Handout: A Nanobody Against a Lactococcus Iron Chaperone

The most distinctive residue of this site is a phenylalanine: a greasy aromatic ring on a helix, with acidic residues close by. A binder here has to cover oil and answer negative charge at once. The target is an iron chaperone from Lactococcus, and the binder is a nanobody. The structures and binding effects described here are all computed; none is measured.

Target sequence: MTAEDYYATLDSSQDPHVLALRKLIMENAQVEELIAWSMPTFKLKATGKNFLSIKATKKFVSLYIFQDKGGDSVQQEIIFDTFKDYAPSTGGGGQMITVRFDYKKNLPEQLLKDFIQFQVKAVTEK
Starting binder sequence: EVQLVESGGGVVQPGGSLRLSCVASRIFSSKKPNAWYRQTPGNQRDWLATIWNPNVILYADSVKGRFTVSRDNAKNTVYLQMNSLRPEDTALYYCRDSGTKYWGQGTLVTVSS

The predicted pose of the binder on its target:
Amino acid sequence: MTAEDYYATLDSSQDPHVLALRKLIMENAQVEELIAWSMPTFKLKATGKNFLSIKATKKFVSLYIFQDKGGDSVQQEIIFDTFKDYAPSTGGGGQMITVRFDYKKNLPEQLLKDFIQFQVKAVTEK
Amino acid sequence: EVQLVESGGGVVQPGGSLRLSCVASRIFSSKKPNAWYRQTPGNQRDWLATIWNPNVILYADSVKGRFTVSRDNAKNTVYLQMNSLRPEDTALYYCRDSGTKYWGQGTLVTVSS
């Protein structure tokens, strides 16, 4: 399965959000797109590591934000609070934060653009 | 242990401006986020803005265009410039730094005629 095969499975209720999110990621980060865990996964070219993944569900699209193992708890709280209106959760033993964008609500494109640029700097700068 | 001290609060009329300061007891990590929050009595604290070094800043919709965050690393200080203040901006304002688990005491902003 290629990433294009995944996107070809989307219906008209999913397309606007999922494709806009993909576009925001591709425009605001230097990434390689591939399929991992049966979903589009973006590796940051500068680090070779997983940076973001997206998953289209029936009612919302999830953005998976990859964190370093044992990540900074206050930093994670600030990211969590920044996305408080988008059903944030933690998972993967603290390795990721998940945020969710309901198809019936506007995608917060400016917030996402700013966050992606932020996250690139956070993971590439020591 | 890092301590954060918020200051610059006060009483202003609607439409007025205030500049809040958040000073750390030791050097901020320029590579970790700082954030501003506010809290009214009986409510959970509200996130307002996050600054990641050097120039990536995210704002809550409720304050975008009116509030501006900046950081002066030489002074170990983060600022919140608040313009076009409204009565609903009345709150206790806190800063948060990734270098500490603790909240400061905050600085009170009252917007009233």
């Amino acid at each position: 399965m290629t990433a294009e095969d995944y996107y070809a499975t989307l219906d008209s209720s999913q397309d606007p959000h999922v494709l806009a999110l993909r576009k925001l990621i591709m425009e605001n980060a230097q990434v390689e797109e591939l399929i991992a865990w049966s979903m589009p996964t973006f590796k940051l070219k500068a680090t070779g590591k997983n940076f973001l993944s997206i998953k289209a569900t029936k009612k919302f699209v999830s953005l998976y934000i990859f964190q370093d193992k044992g990540g900074d708890s206050v930093q994670q709280e600030i990211i969590f609070d920044t996305f408080k209106d988008y059903a944030p959760s933690t998972g993967g033993g603290g390795q990721m934060i998940t945020v969710r964008f309901d198809y019936k609500k506007n995608l917060p494109e400016q917030l996402l653009k700013d966050f992606i640029q932020f996250q690139v700097k956070a993971v590439t700068e020591k | 242990e890092v301590q954060l001290v918020e200051s610059g609060g006060g009483v202003v009329q609607p439409g007025g401006s205030l500049r809040l300061s958040c000073v750390a007891s030791r050097i901020f990590s320029s590579k970790k986020p700082n954030a501003w929050y506010r809290q009214t009595p009986g409510n959970q604290r509200d996130w307002l803005a996050t600054i990641w070094n050097p120039n990536v800043i995210l704002y809550a919709d409720s304050v975008k265009g009116r509030f501006t965050v900046s950081r002066d690393n030489a002074k170990n200080t983060v600022y919140l410039q608040m313009n076009s203040l409204r009565p609903e901006d009345t709150a206790l304002y806190y800063c948060r730094d990734s270098g500490t688990k603790y909240w400061g005491q905050g600085t009170l902003v009252t917007v009233s005629s």

Numbering runs sequentially along each chain. The phenylalanine is target Phe118. In the starting model, binder Pro33, Trp52, Val56 and Leu58 all pack against it. Around them, binder Arg96 forms a salt bridge with target Glu77, and binder Tyr37 hydrogen-bonds to target Asp81. Each candidate below changes the running best, which is replaced only when a candidate is predicted to improve on it.

Problem: Binder Asp97, in CDR3, makes only slight contact with target Val74. The substitution is p.Asp97Asn, which keeps a similar size but removes the negative charge. Does the charge matter?
Solution: The candidate is predicted to bind more tightly and becomes the running best. Asn97 has no lasting contact of its own, but the pose shifts and the backbone of binder Gly99 gains a hydrogen bond to target Glu77. Less repulsion from the acidic surface is a likely reason.

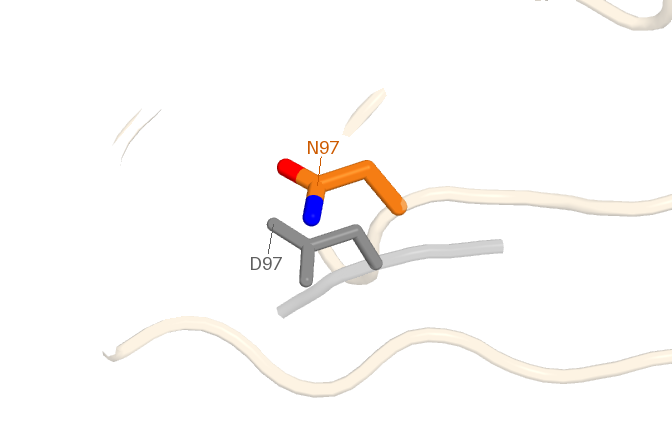
Close-up of p.Asp97Asn, with the old side chain gray and the new one orange; no target residue, which would be blue, is close enough to be drawn. The close-ups each come from a single predicted structure, whose polar contacts are dashed; the text goes by what most predictions agree on, which may be fewer bonds.

Problem: Binder Trp52, in CDR2, lies across target Val74, Gln75, Ile78, Phe118 and Ala122. What happens when p.Trp52Ser puts a small polar side chain there?
Solution: This candidate is predicted to bind far more weakly, so the running best stays. The model gives no dependable placement, so new contacts cannot be read. Serine is probably too small to replace the broad tryptophan surface.

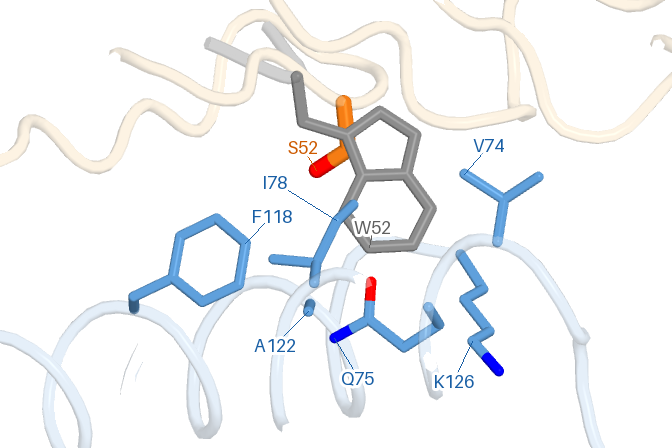
Close-up of p.Trp52Ser beside target Val74, Gln75, Ile78, Phe118, Ala122 and Lys126.

Problem: Two substitutions come together: p.Leu58Tyr in CDR2 and p.Arg96Gln in CDR3. Leu58 packs on target Thr82, Asp114, Phe115 and Phe118; Arg96 holds its salt bridge with target Glu77. Can polar groups take over both jobs?
Solution: Affinity is expected to be greatly reduced, and the running best is kept. In a different pose, Tyr58 hydrogen-bonds to target Asp114 and to the backbone of Gln110 and Leu111, but leaves Phe118. Gln96 packs on Val74, and, being uncharged, cannot restore the salt bridge. The two effects cannot be separated.

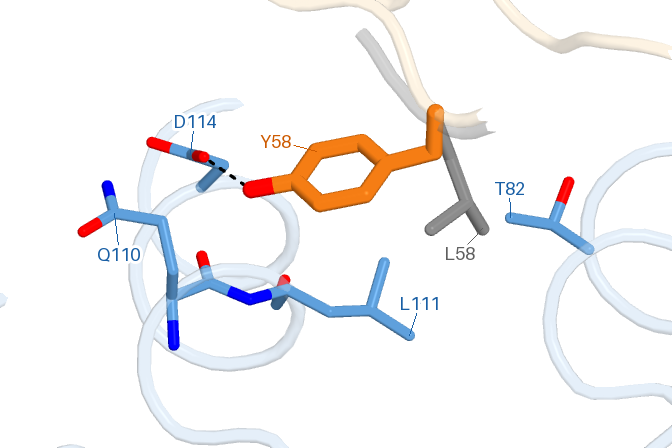
Close-up of p.Leu58Tyr, the old binder laid onto the new pose, with target Thr82, Gln110, Leu111 and Asp114.

Problem: Binder Trp52 is changed again, now by p.Trp52Thr. The tryptophan still covers target Val74, Gln75, Ile78, Phe118 and Ala122. Is threonine's extra methyl group enough?
Solution: The prediction is again far weaker binding, and the running best does not change. No reliable pose emerges to show new contacts. Threonine, too, is probably too small to cover this patch.

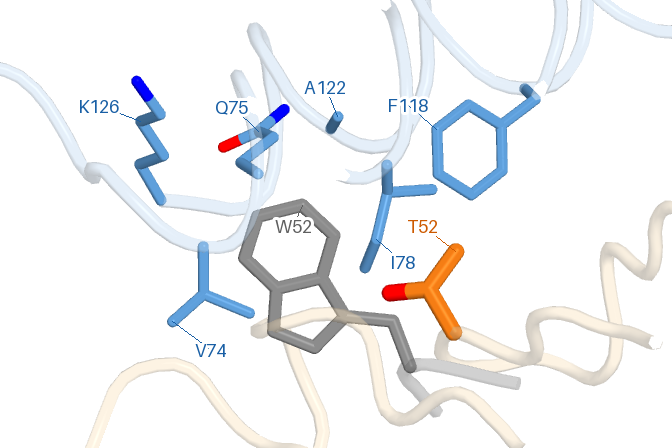
Close-up of p.Trp52Thr beside target Val74, Gln75, Ile78, Phe118, Ala122 and Lys126.

Problem: Binder Tyr59, at the edge of CDR2, only grazes target Leu111. The substitution p.Tyr59Phe removes its hydroxyl group. Is that group needed?
Solution: Affinity is expected to stay about the same, so the running best is retained. Phe59 grazes Leu111 just as before, although binder Asp61 loses its packing on that residue. The hydroxyl probably does little for binding here.

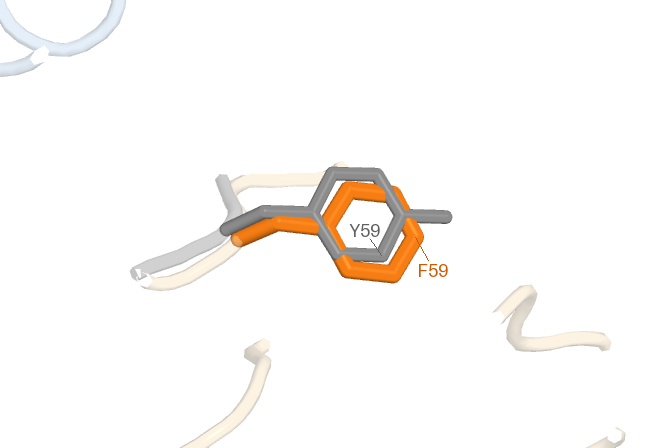
Close-up of p.Tyr59Phe, where no target residue is close enough to be drawn.

Problem: Neighbouring CDR2 residues change together: p.Val56Asp and p.Ile57Leu. Val56 packs on target Phe118 and Lys121, while Ile57 just reaches Phe118. Would an acid facing Lys121 be a good trade?
Solution: The pair is predicted to bind far more weakly and is not carried forward. The pose shifts; Asp56 gains a salt bridge with Lys121 but loses Phe118, and Leu57 only brushes Asp114. The new charge pair may not repay the lost nonpolar contact, though the paired change leaves this unproven.

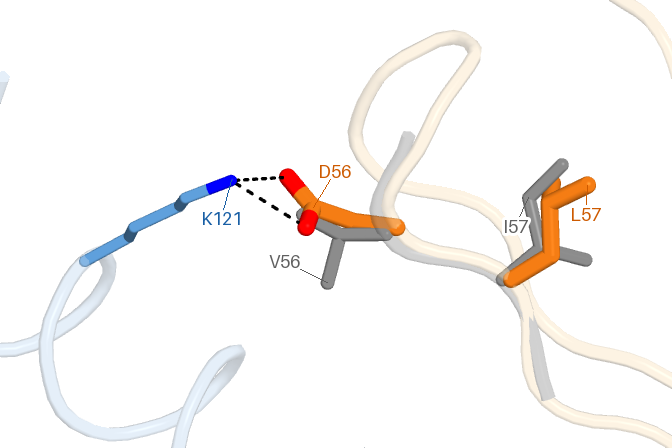
Close-up of p.Val56Asp and p.Ile57Leu, the old binder laid onto the new pose, with target Lys121.

Problem: The next candidate joins p.Asn34Thr in CDR1 to p.Asn55Asp in CDR2. Asn34 has no steady target contact; the backbone of Asn55 hydrogen-bonds to target Lys121. Does an acid near that lysine help?
Solution: Much weaker binding is predicted, leaving the running best in place. Neither new residue holds a steady contact. In the shifted pose, binder Lys32 gains a salt bridge with target Asp72, but Leu58 loses Thr82 and Lys64 loses Asp114. An attractive charge nearby evidently does not guarantee a contact.

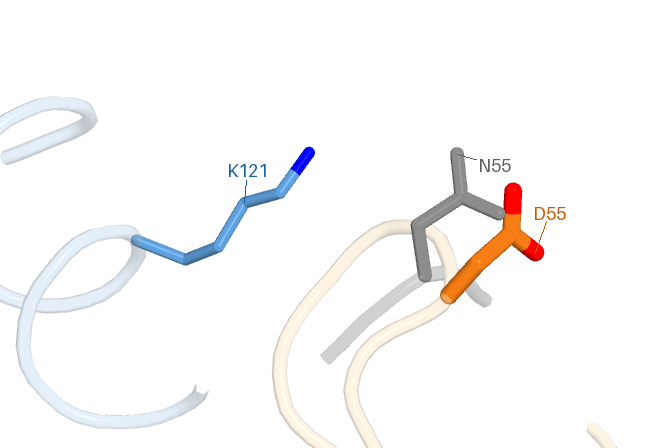
Close-up of p.Asn55Asp beside target Lys121.

Problem: Two CDR2 positions change at once, through p.Val56Trp and p.Leu58Lys. Val56 packs on target Phe118 and Lys121; Leu58 packs on Thr82, Asp114, Phe115 and Phe118. Can a bulkier ring and a positive charge serve instead?
Solution: The candidate is expected to have far lower affinity, and the running best stands. Its placement is too uncertain to assign new contacts. Lysine's charge may suit Asp114 but not the two phenylalanines; the share of each substitution is unknown.

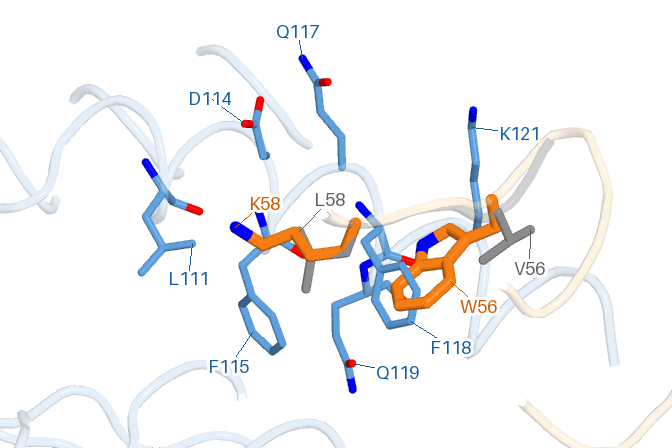
Close-up of p.Val56Trp and p.Leu58Lys, laid onto the earlier pose, with target residues including Leu111, Asp114, Phe115, Phe118 and Lys121.

Problem: This candidate combines p.Asn55Met in CDR2 with p.Ser98Lys in CDR3. The backbone of Asn55 hydrogen-bonds to target Lys121, and Ser98 lightly touches Val74 and Glu77. Does a positive charge beside the acids pay off?
Solution: It is predicted to bind more weakly, and the running best remains. Lys98 does form salt bridges with target Glu77 and Asp81, but Met55 only grazes Lys121, without the hydrogen bond. That loss may contribute; the contacts do not settle why the pair falls short.

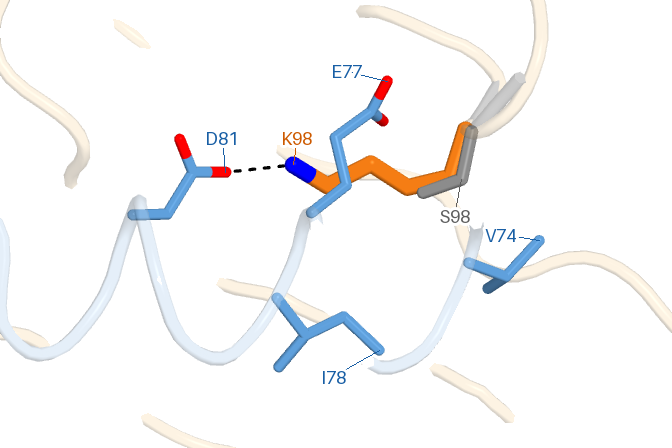
Close-up of p.Ser98Lys beside target Val74, Glu77, Ile78 and Asp81.

Problem: Now p.Val56Leu in CDR2 is paired with p.Gly99Asn in CDR3. Val56 packs on target Phe118 and Lys121, and the backbone of Gly99 hydrogen-bonds to Glu77. Can both loops take a larger side chain?
Solution: A large loss of affinity is predicted, so the running best is unchanged. The pose is different: Leu56 packs on Asp114 instead, and Asn99 has no steady contact. Losing the Glu77 hydrogen bond may matter, but the substitutions are not tested separately.

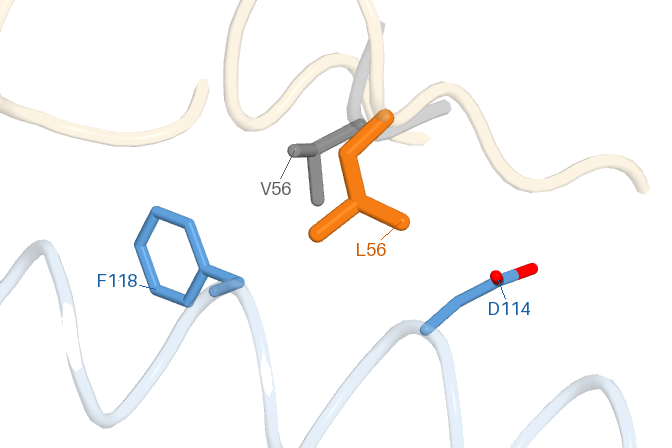
Close-up of p.Val56Leu, the old binder laid onto the new pose, with target Asp114 and Phe118.

Problem: Two aromatic rings are introduced, by p.Pro33Tyr in CDR1 and p.Leu58Phe in CDR2. Pro33 packs on target Val74; Leu58 packs on Thr82, Asp114, Phe115 and Phe118. Do more rings mean a better fit?
Solution: Binding is predicted to be far weaker, and the running best is kept. The pose is too unsure to reveal new contacts. Added bulk may fit poorly, but which ring is responsible stays open.

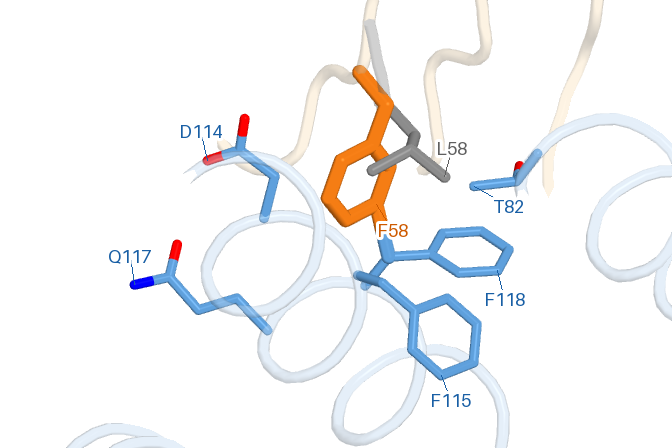
Close-up of p.Leu58Phe beside target Thr82, Asp114, Phe115, Gln117 and Phe118.

Problem: Binder Arg96, in CDR3, forms a salt bridge with target Glu77. The single substitution p.Arg96Tyr offers an aromatic ring in place of the charge. Is that enough?
Solution: The candidate is predicted to bind far more weakly and is set aside. No trustworthy placement shows what Tyr96 touches. Tyrosine lacks the positive charge needed to pair with Glu77, which is the likely reason.

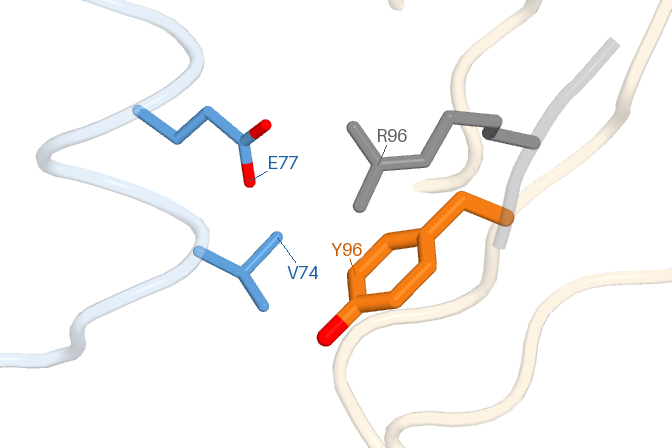
Close-up of p.Arg96Tyr beside target Val74 and Glu77.

Problem: In CDR2, p.Thr50Ile comes with p.Val56Asp. Thr50 packs on target Ile78, and Val56 on Phe118 and Lys121. Could a greasier residue 50 support an acid at 56?
Solution: Affinity is expected to drop sharply, and the running best holds. New contacts cannot be assigned with any confidence. Asp56 puts charge where a nonpolar residue packed on Phe118, a plausible cost, but the effect of Ile50 remains hidden.

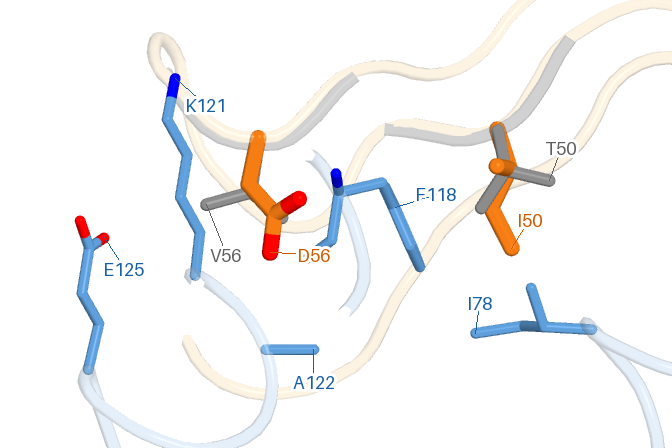
Close-up of p.Val56Asp and p.Thr50Ile, laid onto the earlier pose, with target Ile78, Phe118, Lys121, Ala122 and Glu125.

Problem: The pairing here is p.Val56Leu in CDR2 and p.Ser98Tyr in CDR3. Val56 packs on target Phe118 and Lys121, while Ser98 lightly touches Val74 and Glu77. What can a larger residue do at each place?
Solution: This candidate is predicted to bind far more tightly and becomes the running best. Leu56 keeps both of valine's contacts. Tyr98 packs on target Glu77, Ile78 and Asp81 and hydrogen-bonds to Asp81, although Trp52 loses Ala122. Tyrosine's mix of ring and hydroxyl suits this mixed surface, but the gain belongs to the pair.

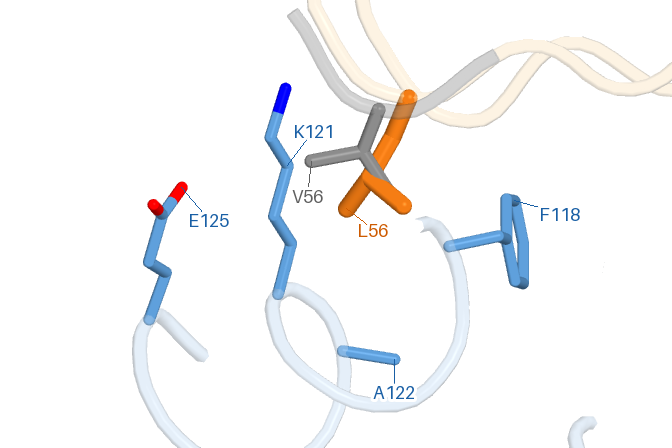
Close-up of p.Val56Leu beside target Phe118, Lys121, Ala122 and Glu125.

Problem: In this new background, p.Trp52Ser returns, joined by p.Gly99Asn. Trp52 now packs on target Val74, Ile78 and Lys126, and Gly99 just touches Glu77. Is the tryptophan still needed?
Solution: Weaker binding is predicted, and the running best stays. Ser52 only grazes Ile78 and Phe118, and Asn99 has no steady contact. Binder Lys101 gains a salt bridge with Glu77, apparently without making up the difference. Serine's small size again offers a likely, though not isolated, reason.

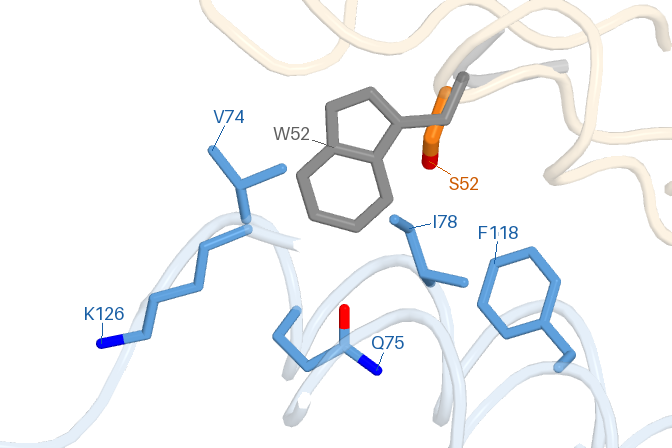
Close-up of p.Trp52Ser beside target Val74, Gln75, Ile78, Phe118 and Lys126.

Problem: Two CDR2 neighbours change, by p.Asn55Ser and p.Leu56Asn. Asn55 barely reaches target Lys121, while Leu56 packs on Phe118 and Lys121. Can a polar residue sit at 56 after all?
Solution: The pair is predicted to enhance affinity and becomes the running best. The Asn56 side chain hydrogen-bonds to the backbone of Phe118 while still packing on Phe118 and Lys121. The backbone of Ser55 hydrogen-bonds to Lys121. Asparagine can add polar bonding without adding charge, a likely help, but the credit is shared.

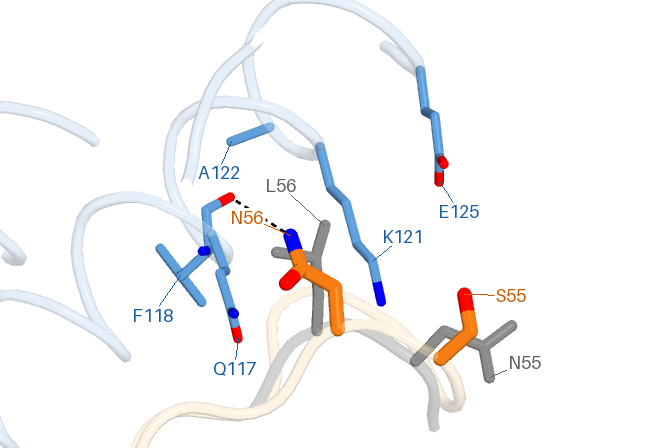
Close-up of p.Leu56Asn and p.Asn55Ser beside target Gln117, Phe118, Lys121, Ala122 and Glu125.

The running best now stands as the final design, predicted to bind far more tightly than the starting binder.
Final binder sequence: EVQLVESGGGVVQPGGSLRLSCVASRIFSSKKPNAWYRQTPGNQRDWLATIWNPSNILYADSVKGRFTVSRDNAKNTVYLQMNSLRPEDTALYYCRNYGTKYWGQGTLVTVSS

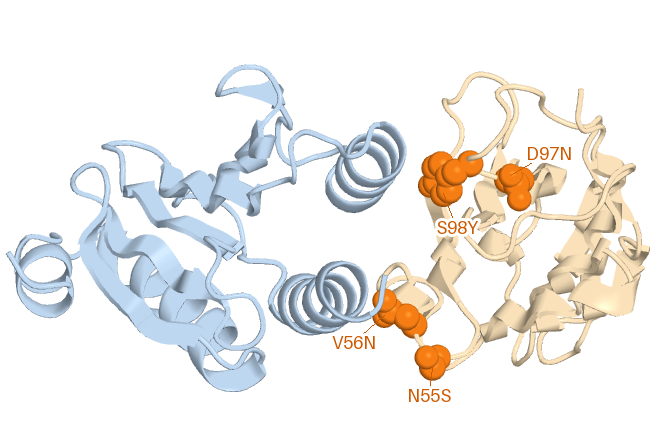
The whole final complex, target pale blue and binder pale orange, with side chains that differ from the start shown as orange spheres.

What does this target want from a binder? The predictions favor a broad, greasy centre ringed by well-placed polar groups. Keep Trp52 over target Ile78 and Phe118: serine and threonine each fail there alone. Keep Leu58 against Thr82, Asp114, Phe115 and Phe118; tyrosine, lysine and phenylalanine all accompany large predicted losses, though always alongside another substitution.

Facing the acids, keep a positive charge at 96 for Glu77, since tyrosine alone is predicted to be costly. Avoid a negative charge at 97, where asparagine alone is favored. At 98, tyrosine looks promising beside Glu77, Ile78 and Asp81; lysine makes salt bridges there, yet its candidate is weaker.

At 56, choose a side chain that stays on Phe118 and Lys121. Leucine and asparagine can do so in favorable pairs, whereas aspartate appears only in poor ones. At 55, serine is favored alongside Asn56, while aspartate and methionine accompany losses. Glycine at 99 seems the safer choice, though asparagine is never tested there alone. Above all, judge a new charge or ring by the contacts it costs as well as those it adds.